# Shaping an antibody Fv against STH1998

A tyrosine sits at the heart of this site on STH1998, a UPF0297 protein from *Symbiobacterium thermophilum*. Around it, helices and loops present two aspartates, exposed backbone and several basic side chains.

Target sequence: MPGTSDKTVYWRNKPEDRNPGEVLQKVYAALKEKGYSPIDQIVGYLLSGDPTYITSHMGARNLIRRIERDELLEELVRSYLEKLEE

Starting Fv: VH: EVQLVQSGAEVKKPGSSVKVSCKASGGDVDMLDASWVRQAPGQGLEWMGVIFTLNGLTNYAQKFQGRVTITADESTSTAYMELSSLRSEDTAVYYCARRNTDDDGEYGYYWGQGTLVTVSS VL: NFMLTQPHSVSESPGKTVTISCTRSSGSITENYLQWYQQRPGSAPTTVIYEGEERPSGVPDRFSGSIDSSSNSASLTISGLKTEDEADYYCQSAEGPRLLVVFGGGTKLTVL

Here is the predicted structure of the unmutated complex.
């Protein structure tokens, strides 16, 4: 989620399966259900660009492929930086 | 589906190098990682390393660090493995394996046919 | 790093069921993917199970995989054994985000 700007509305105009935050939530749920390490799998995907790091369970692999890795990285960085400002 | 075709068998002398190729065909194009695995006669599978073709990042097994170089040429859908300073214990069948995520998220390696490298004097 | 331990060999009669184990020495077996490969003599390996329990297209449903977190192991089960199932079987997993791959030592299945 972006900070307190109007840009939150911009992200909401994307389909849920192309919104980085929504995709991350679904991917995390799939990884947790399989018992996989979510950090290892997501970091592995970000480093390699190889979507097979992400389980096919619950369609998570197909979901992660619908967003660019830089969009995912930006969402993660934004989310972490917003925590620092709290 | 994707087929992996490797270069032909080679006979090498100790101290030399070998470079094995692995060409992907029949599928597209978004080539994923390429791993190399070898198998000495009568032995199990031994992982050597991987290249992630999107960014060229490599990771090698500690045993082969310094002797192996894995590269890829995206324009020809071909990965390469070069092993230097060959010794008789490097005699093995060398396999390439690449991951493919098409077709309903099916996860699995496609394996090349293997390349026999024989190191003898 | 960890090891994956498999029995060296198993044998069983046609029509029967065999189970091949794969035990991880440290860290959780569920931490990363677990695959099973079949390698017939003179041939390259082929994937028979991925992600612990899934079958690729074309693999008969008499092949099944399972994960037992309590024993930190995976199992490959082959029912209705056929003579063509005689092969070496390898489990495979990985560690960490940089994909440090580990193979089991392999199990020779003899169908008698």
């Amino acid at each position: 989620m972006p900070g307190t700007s109007d840009k939150t509305v911009y992200w909401r105009n994307k389909p849920e399966d192309r919104n980085p935050g929504e995709v991350l939530q679904k991917v995390y749920a799939a990884l947790k259900e399989k018992g996989y390490s979510p950090i290892d799998q997501i970091v592995g995907y970000l480093l390699s660009g190889d979507p097979t790091y992400i389980t096919s369970h619950m369609g998570a692999r197909n979901l992660i492929r619908r967003i660019e890795r830089d969009e995912l990285l930006e969402e993660l960085v934004r989310s972490y930086l917003e925590k620092l400002e709290e | 589906e994707v087929q992996l075709v490797q270069s032909g068998a080679e006979v090498k002398k100790p101290g030399s190098s070998v470079k094995v190729s692995c060409k992907a065909s029949g599928g597209d194009v978004d080539m994923l990682d390429a791993s190399w695995v070898r198998q000495a006669p009568g032995q199990g599978l031994e992982w050597m390393g991987v290249i992630f073709t999107l960014n060229g990042l490599t990771n090698y097994a500690q045993k082969f660090q310094g002797r192996v170089t894995i590269t890829a040429d995206e324009s020809t859908s071909t990965a390469y493995m070069e092993l230097s300073s060959l010794r008789s214990e490097d005699t093995a069948v060398y396999y390439c394996a690449r991951r493919n995520t098409d077709d309903d998220g099916e996860y699995g390696y496609y394996w090349g046919q293997g390349t026999l490298v024989t190191v003898s004097s | 790093n960890f090891m994956l331990t498999q029995p060296h060999s198993v044998s069983e009669s046609p029509g029967k069921t065999v189970t091949i184990s794969c035990t991880r020495s440290s860290g959780s077996i569920t931490e990363n993917y677990l695959q099973w490969y079949q390698q017939r003599p003179g041939s390259a390996p082929t994937t028979v199970i991925y992600e612990g329990e899934e079958r690729p297209s074309g693999v008969p449903d008499r092949f099944s995989g399972s994960i037992d977190s309590s024993s930190n192991s995976a199992s490959l089960t082959i029912s209705g054994l056929k003579t063509e199932d005689e092969a070496d079987y390898y489990c495979q997993s990985a560690e960490g985000p940089r994909l440090l791959v580990v193979f089991g030592g392999g199990t020779k299945l003899t169908v008698l």

Nothing here is measured in a lab: the structures and the effect of every substitution are computational predictions. Numbering is sequential along each chain. Binder residues always carry VH or VL, and unprefixed residues are the target's.

At the start, VL Tyr33 lies against that central tyrosine, Tyr53. VH Arg99 pairs with Asp50, VL Glu51 with Arg61, and VL Glu53 with Lys34. Each variant is compared with the parent, the best design so far.

## Variant 1

Predicted affinity decreases with VH R99M/Y107H and VL T30W/P97Y. No reliable pose emerges, so only the old contacts can guide us. Methionine cannot reproduce the salt bridge from VH Arg99 to Asp50, and tyrosine may crowd the spot where VL Pro97 meets Asp40 and Val43. Both are plausible costs, but neither is isolated.

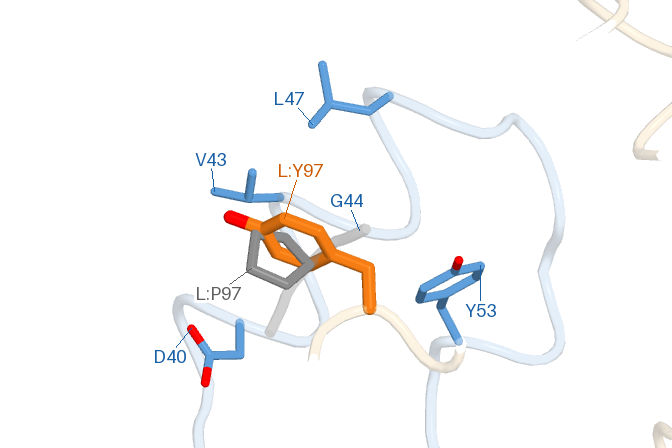
VL P97Y, with the old side chain gray, the new one orange, and target residues including Asp40, Val43 and Tyr53 blue. Only one of the repeated predictions is pictured each time, with dashes for its possible hydrogen bonds; the description keeps to bonds found in a majority of the models.

## Variant 2

VH T101G leaves predicted affinity about the same. This CDR-H3 threonine rests on Pro51 and Thr52 and hydrogen-bonds to Arg65 through both side chain and backbone. Glycine keeps only the backbone bond, while VH Leu32 picks up Asp50 and Pro51. The threonine side chain therefore seems dispensable.

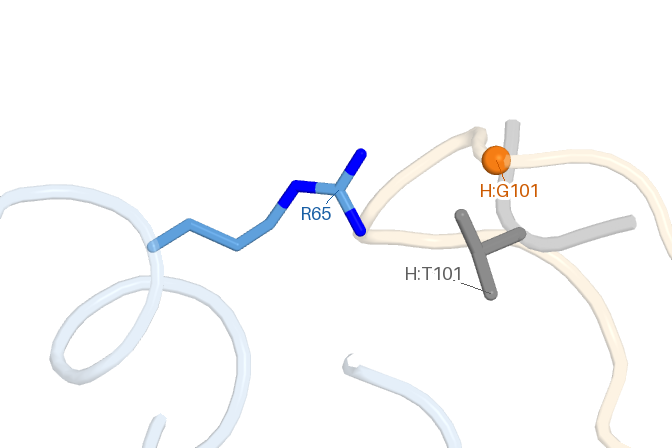
VH T101G beside Arg65, with the old binder overlaid on the new pose.

## Variant 3

VH T101G with VL T30A/E31G/Y33F is neutral in the calculation. In CDR-L1, losing the hydroxyl of VL Tyr33 removes hydrogen bonds to the Tyr53 and Ile54 backbone, and VL Gly31 lets go of Ser37. VL Asn32 now bonds to Tyr36 and the backbone of Thr52 and Tyr53, which may compensate.

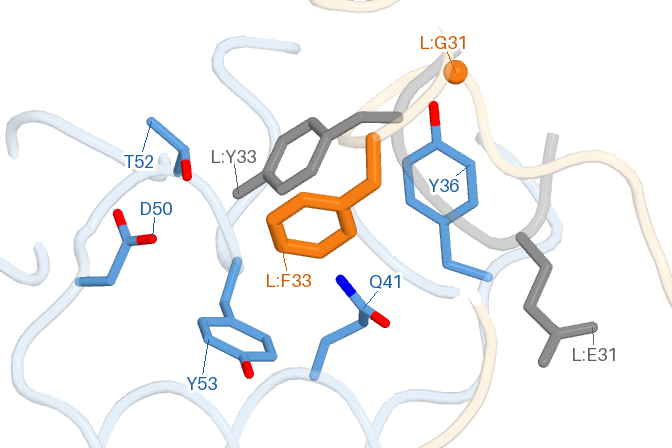
VL E31G/Y33F near Tyr36, Thr52 and Tyr53, with the old binder superimposed.

## Variant 4

The calculation disfavors VL T30Y/E53W/P97N/L99W. Three large aromatics arrive together, one replacing the CDR-L2 glutamate that pairs with Lys34. Crowding or the missing charge could be responsible, but the pose is too uncertain to say.

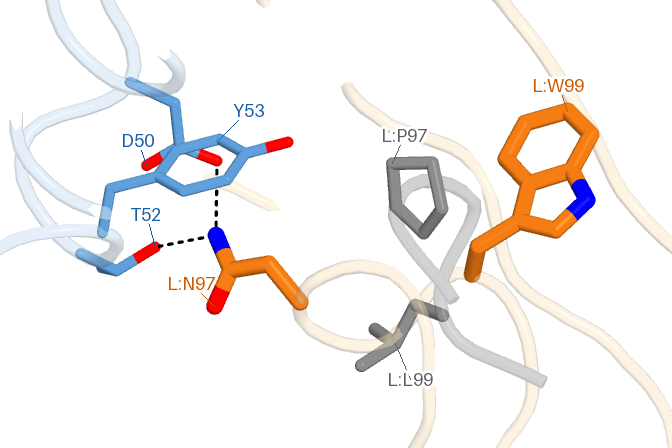
VL P97N/L99W with Asp50, Thr52 and Tyr53, the old binder overlaid.

## Variant 5

VH F52V with VL T30G/Y33F is predicted to boost binding and becomes the parent. The pose shifts. VL Phe33 gives up the hydroxyl's hydrogen bonds and nestles among Tyr36, Gln41, Tyr53 and Thr55. VL Gly30 loses the threonine's bond to the Gly35 backbone, while the smaller VH Val52 still reaches Ser48.

Asp40 gains hydrogen bonds from VL Asn32 and the VL Gly96 backbone. Trimming three side chains may let the Fv settle better, though no single substitution can take the credit.

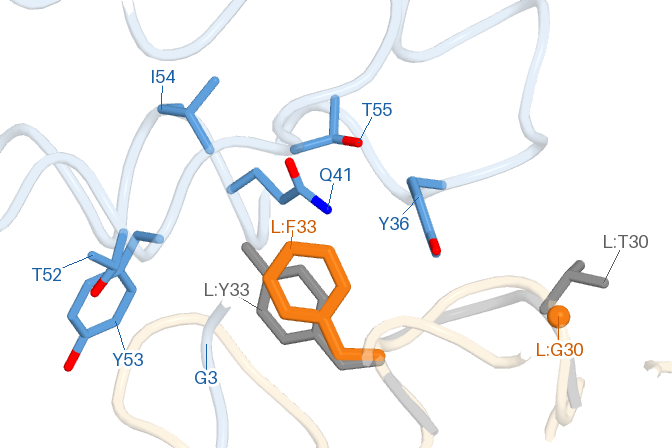
VL T30G/Y33F near Tyr36, Gln41, Tyr53 and Thr55, with the old binder superimposed.

## Variant 6

Predicted binding holds steady with VH D103E. Neither acid makes a lasting target contact from this CDR-H3 position, so an extra methylene has little to act on. The pose moves, bringing VH Leu54 onto Ser48 and VL Arg98 onto Leu47, without net benefit.

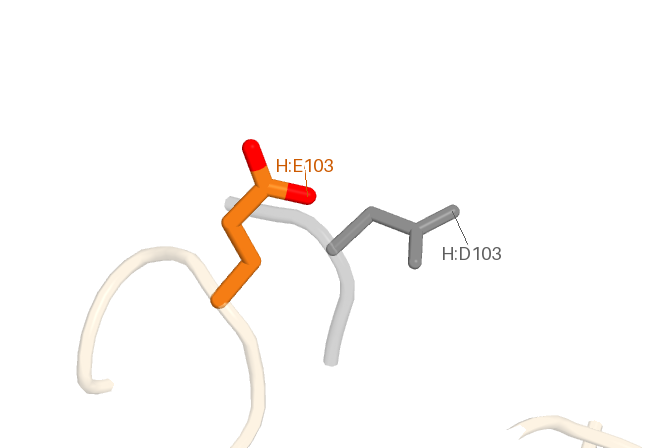
VH D103E, with no target residue near enough to draw.

## Variant 7

VH G105Q with VL E54A/Q92N/P97T gives a predicted loss. Of these positions, only VL Pro97 has substantial target contacts, and threonine keeps Val43 but drops Asp40. As the pose shifts, CDR-H2 loses both the contact of VH Val52 with Ser48 and the bond from VH Asn55 to the Leu47 backbone. Part of the cost may thus be indirect.

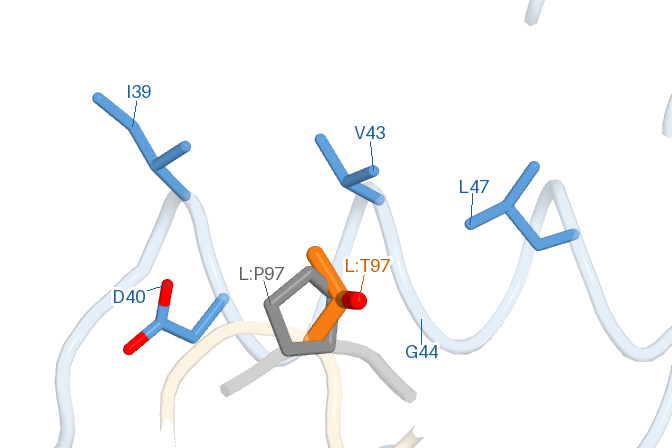
VL P97T beside Asp40, Val43 and Leu47.

## Variant 8

With VH Y109T and VL E31G/E53D/P97S, predicted affinity decreases sharply. The Fv cannot be placed with confidence. The shorter VL Asp53 may struggle to reach Lys34, and adding a glycine while removing a proline could loosen the loops that meet Ser37 and Asp40. These possibilities cannot be separated here.

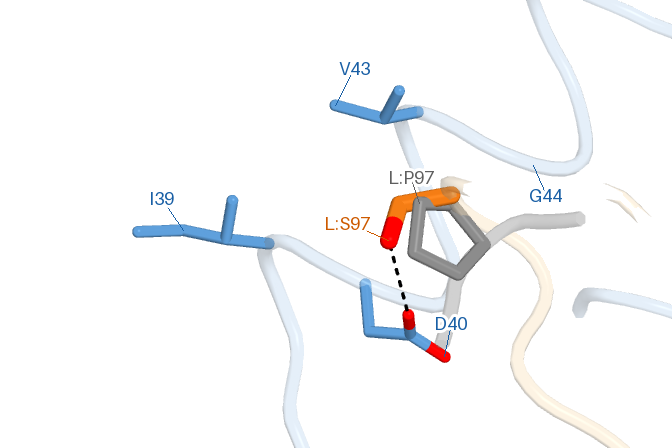
VL P97S with Ile39, Asp40, Val43 and Gly44.

## Variant 9

VL N32Y makes little difference to predicted binding. Tyrosine preserves the asparagine's hydrogen bond to Asp40 and also leans against that residue. In the shifted pose, VH Thr101 gains contacts while VL Leu99 leaves Tyr53, apparently an even trade.

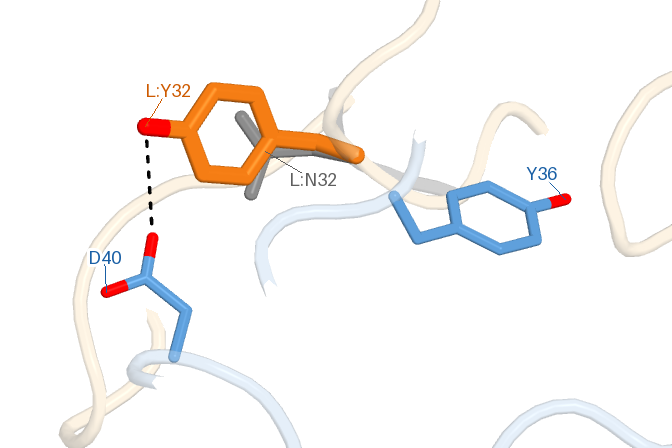
VL N32Y next to Tyr36 and Asp40.

## Variant 10

VL G96F brings a large predicted gain and is carried forward. The CDR-L3 glycine offers only a backbone hydrogen bond to Asp40, whereas phenylalanine lays a ring against both Asp40 and Tyr53. The pose adjusts, with VL Glu51 gaining bonds to Lys34 and Tyr36, and the VH Asp103 backbone reaching Arg65.

Hydrogen bonds to Ser37 and Asp40 are lost, as is the contact of VL Leu99 with Tyr53. Since this substitution stands alone, the credit is clear. The likely reason is that burying an aromatic surface beside Tyr53 is worth more than polar bonds for which water competes.

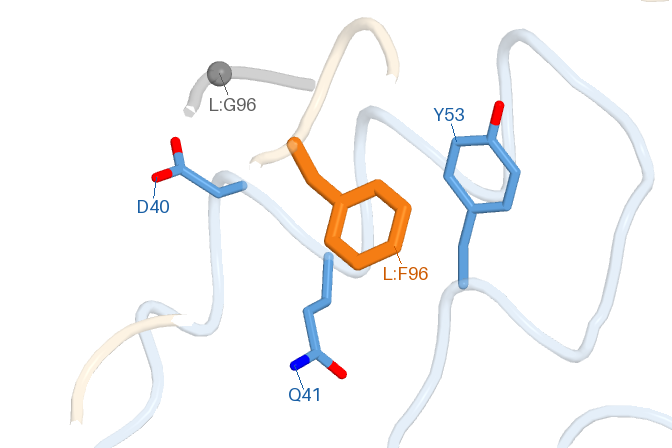
VL G96F with Asp40, Gln41 and Tyr53.

## Variant 11

VH M31D/L32Y with VL E31A/N32Y comes out level with the new parent. VH Tyr32 spreads across Gly49, Asp50 and Pro51, and VL Tyr32 bonds to Asp40. VL Ala31 pairs backbone to backbone with Ser37, so that bond needs no glutamate. Lost backbone bonds to Arg65 and Lys34 may offset these additions.

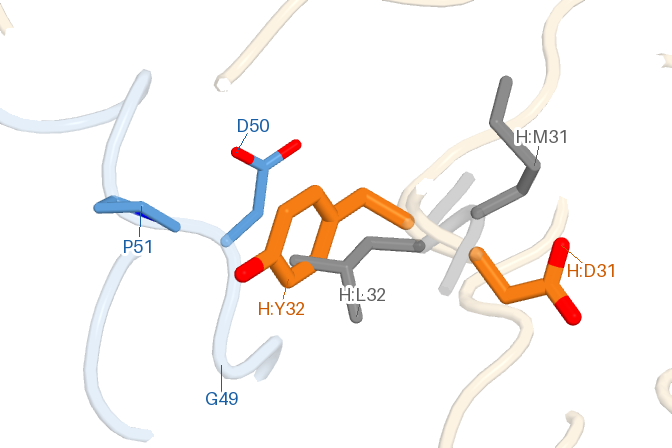
VH M31D/L32Y by Gly49, Asp50 and Pro51.

## Variant 12

VH L54A/T101D with VL E31Q is predicted to diminish binding. VH Asp101 forms a salt bridge with Arg65, but the backbone bonds to that arginine from VH positions 101 and 103 disappear. VH Ala54 only grazes Ser48, where leucine sits firmly, and VL Gln31 stays as peripheral as the glutamate. The new charge pair seems insufficient to cover the losses.

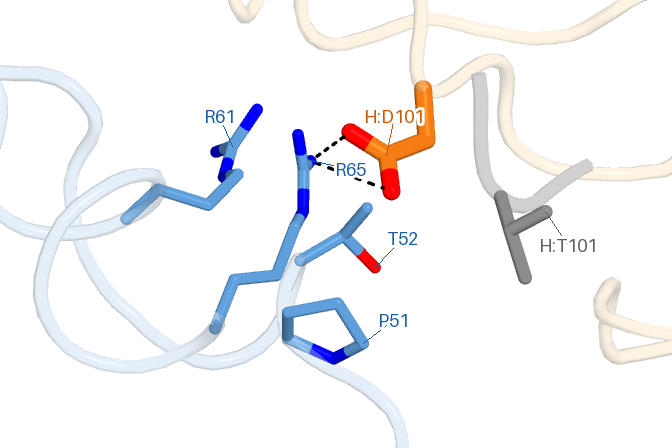
VH T101D near Pro51, Thr52, Arg61 and Arg65, with the old binder overlaid.

## Variant 13

The calculation is indifferent to VH M31D/T101G/E106N. VH Gly101 bonds through its backbone to Arg61 and Arg65, while the other two positions hardly engage the target. VH Arg99 loses its Asp50 salt bridge but gains a bond to the Thr52 backbone, suggesting that this polar network can rearrange cheaply.

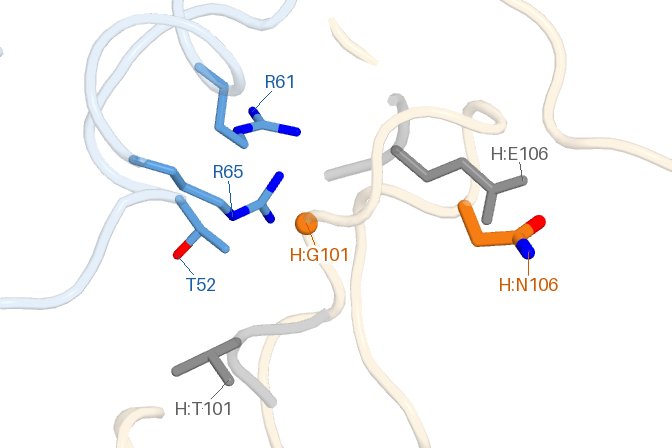
VH T101G/E106N with Thr52, Arg61 and Arg65, the old binder superimposed.

## Variant 14

VH T101V with VL P97V/R98K leaves predicted affinity essentially unchanged. Unlike proline, VL Val97 has a backbone NH, and it adds a backbone bond to Asp40 while staying against Val43. VH Val101 trades the Arg65 bond for contact with Pro51, VL Lys98 stays unengaged, and VL Glu51 loses Tyr36. These changes appear to cancel.

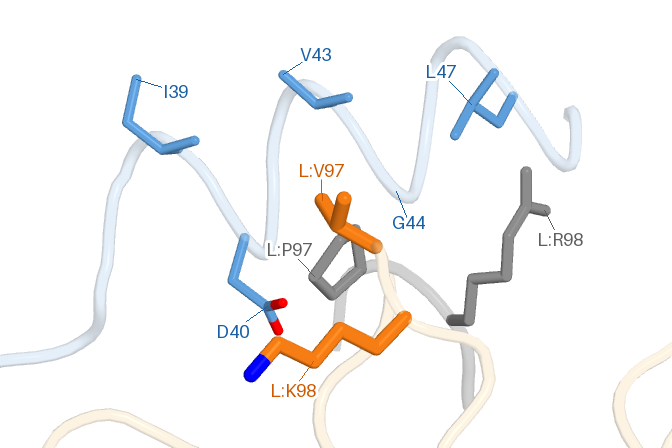
VL P97V/R98K near Asp40, Val43 and Leu47.

## Variant 15

Predicted affinity increases with VH D33S/T101G/D103E and VL P97S, and this becomes the parent. VL Ser97 keeps the proline's packing while hydrogen-bonding to Asp40 through both backbone and hydroxyl. VL Asn32 and the VL Phe96 backbone also bond to Asp40, and VL Glu31 regains Ser37.

VH Ser33 removes a negative charge close to Asp50, while VH Gly101 and VH Glu103 stay on Arg65. The richer Asp40 network is an attractive explanation, though unproven. VL P97S also appears in the large predicted loss of variant 8, so the accompanying residues matter.

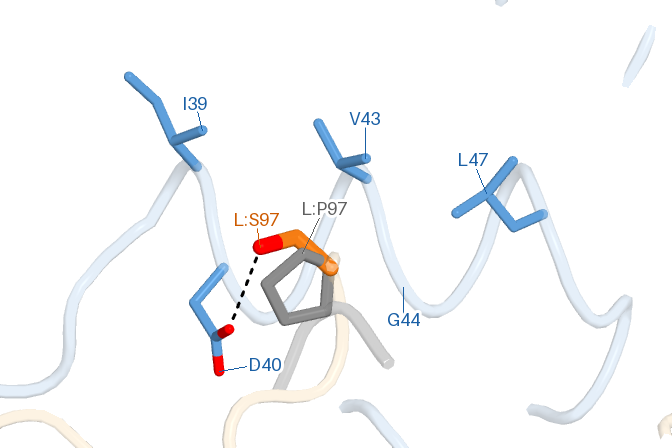
VL P97S alongside Asp40, Val43 and Leu47.

## Variant 16

VH L57I/G101A/E103D with VL S97A produces no clear predicted change. VL Ala97 lacks the hydroxyl but retains the backbone bonds to Asp40, hinting that these matter more. VH Ile57 draws back from Leu47, while VH Asp103 gains a salt bridge to Arg65 that could mask small losses.

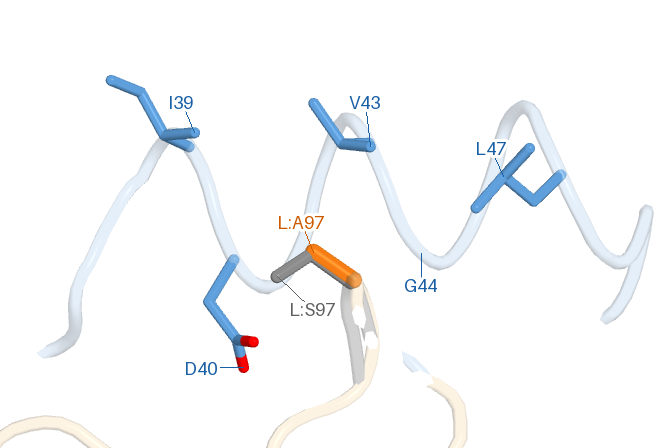
VL S97A with Asp40, Val43 and Leu47.

## Variant 17

VH S33D/E106N with VL V101D is neither favored nor disfavored. VH Asp33 restores the like charge near Asp50 but also hydrogen-bonds to Tyr53, and the other two positions have no stable target contact. This argues against charge relief as the main source of the predicted gain in variant 15.

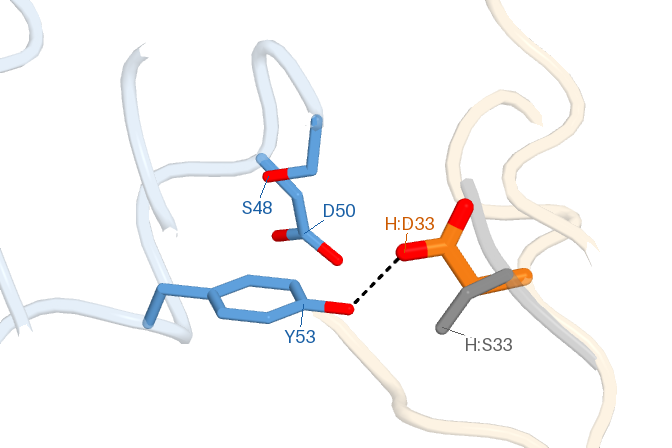
VH S33D near Ser48, Asp50 and Tyr53.

## Variant 18

With VH L32Y/G101A and VL E95I, computed binding stays about where it is. VH Tyr32 extends from Asp50 to Pro51, VH Ala101 keeps the backbone bond to Arg65, and VL Ile95 only brushes Asp40. VH Asp30 gains a salt bridge to Arg65, perhaps balanced by VL Glu51 losing its bonds to Tyr36 and Thr55.

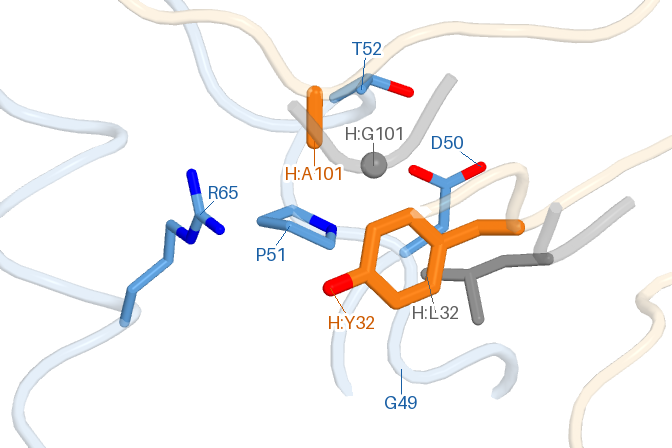
VH L32Y/G101A by Asp50, Pro51 and Arg65.

## Variant 19

VL G30M/E31M/N32K is strongly disfavored by the calculation. In the parent, this CDR-L1 stretch skims Lys34, Gly35 and Tyr36 and bonds to Ser37 and Asp40. Lysine might seem a natural partner for Asp40, but three long side chains may not fit so close to the target. Without a dependable pose, that remains a guess.

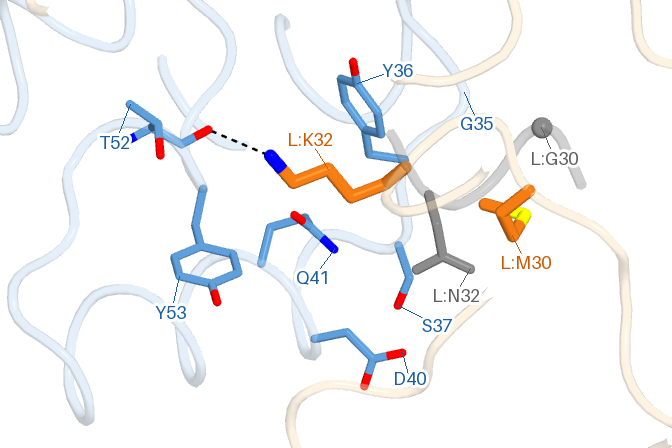
VL G30M/N32K with Gly35, Tyr36, Ser37 and Asp40.

## The best design

Variant 15 is the best overall, with a confidently modelled interface and a large predicted gain over the start. It carries VH D33S/F52V/T101G/D103E and VL T30G/Y33F/G96F/P97S, accumulated in variants 5, 10 and 15.

Final Fv: VH: EVQLVQSGAEVKKPGSSVKVSCKASGGDVDMLSASWVRQAPGQGLEWMGVIVTLNGLTNYAQKFQGRVTITADESTSTAYMELSSLRSEDTAVYYCARRNGDEDGEYGYYWGQGTLVTVSS VL: NFMLTQPHSVSESPGKTVTISCTRSSGSIGENFLQWYQQRPGSAPTTVIYEGEERPSGVPDRFSGSIDSSSNSASLTISGLKTEDEADYYCQSAEFSRLLVVFGGGTKLTVL

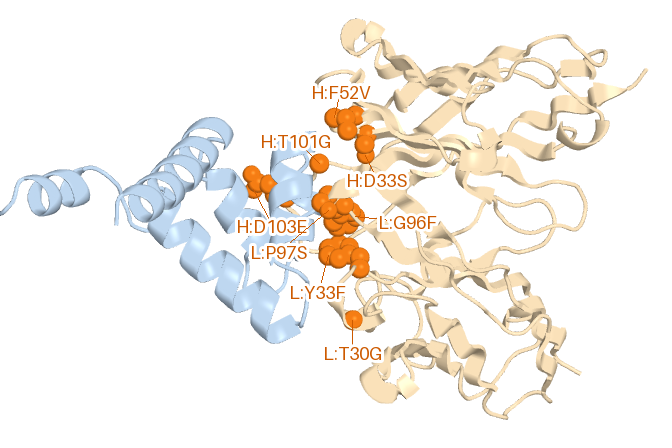
The final complex, with the target pale blue, the binder pale orange, and side chains that differ from the start as orange spheres.

## What this target wants

Most clearly, the predictions favor phenylalanine at VL 96, against Tyr53, Asp40 and Gln41, with VL Phe33 covering Tyr36 and Thr55 nearby. They also appear to favor hydrogen-bond donors around Asp40: asparagine or tyrosine at VL 32, and a small residue with a free backbone NH, such as serine or alanine, at VL 97.

The favored designs keep complementary charges, with VH Arg99 at Asp50, VL Glu51 at Arg61 and VL Glu53 at Lys34, although none is tested alone. Arg65 is held largely by CDR-H3 backbone, so glycine suffices at VH 101, and variants that add salt bridges to this arginine show no predicted gain. Aliphatic side chains at VH 32, 52 and 57 cover the stretch from Leu47 to Asp50, helped by a hydrogen bond from VH Asn55.

The warnings all come from combined substitutions, so they are tentative. The predictions disfavor variants that put bulk at VL 30, replace VH Arg99 or VL Glu53, or weaken the hold of CDR-H2 on Leu47 and Ser48.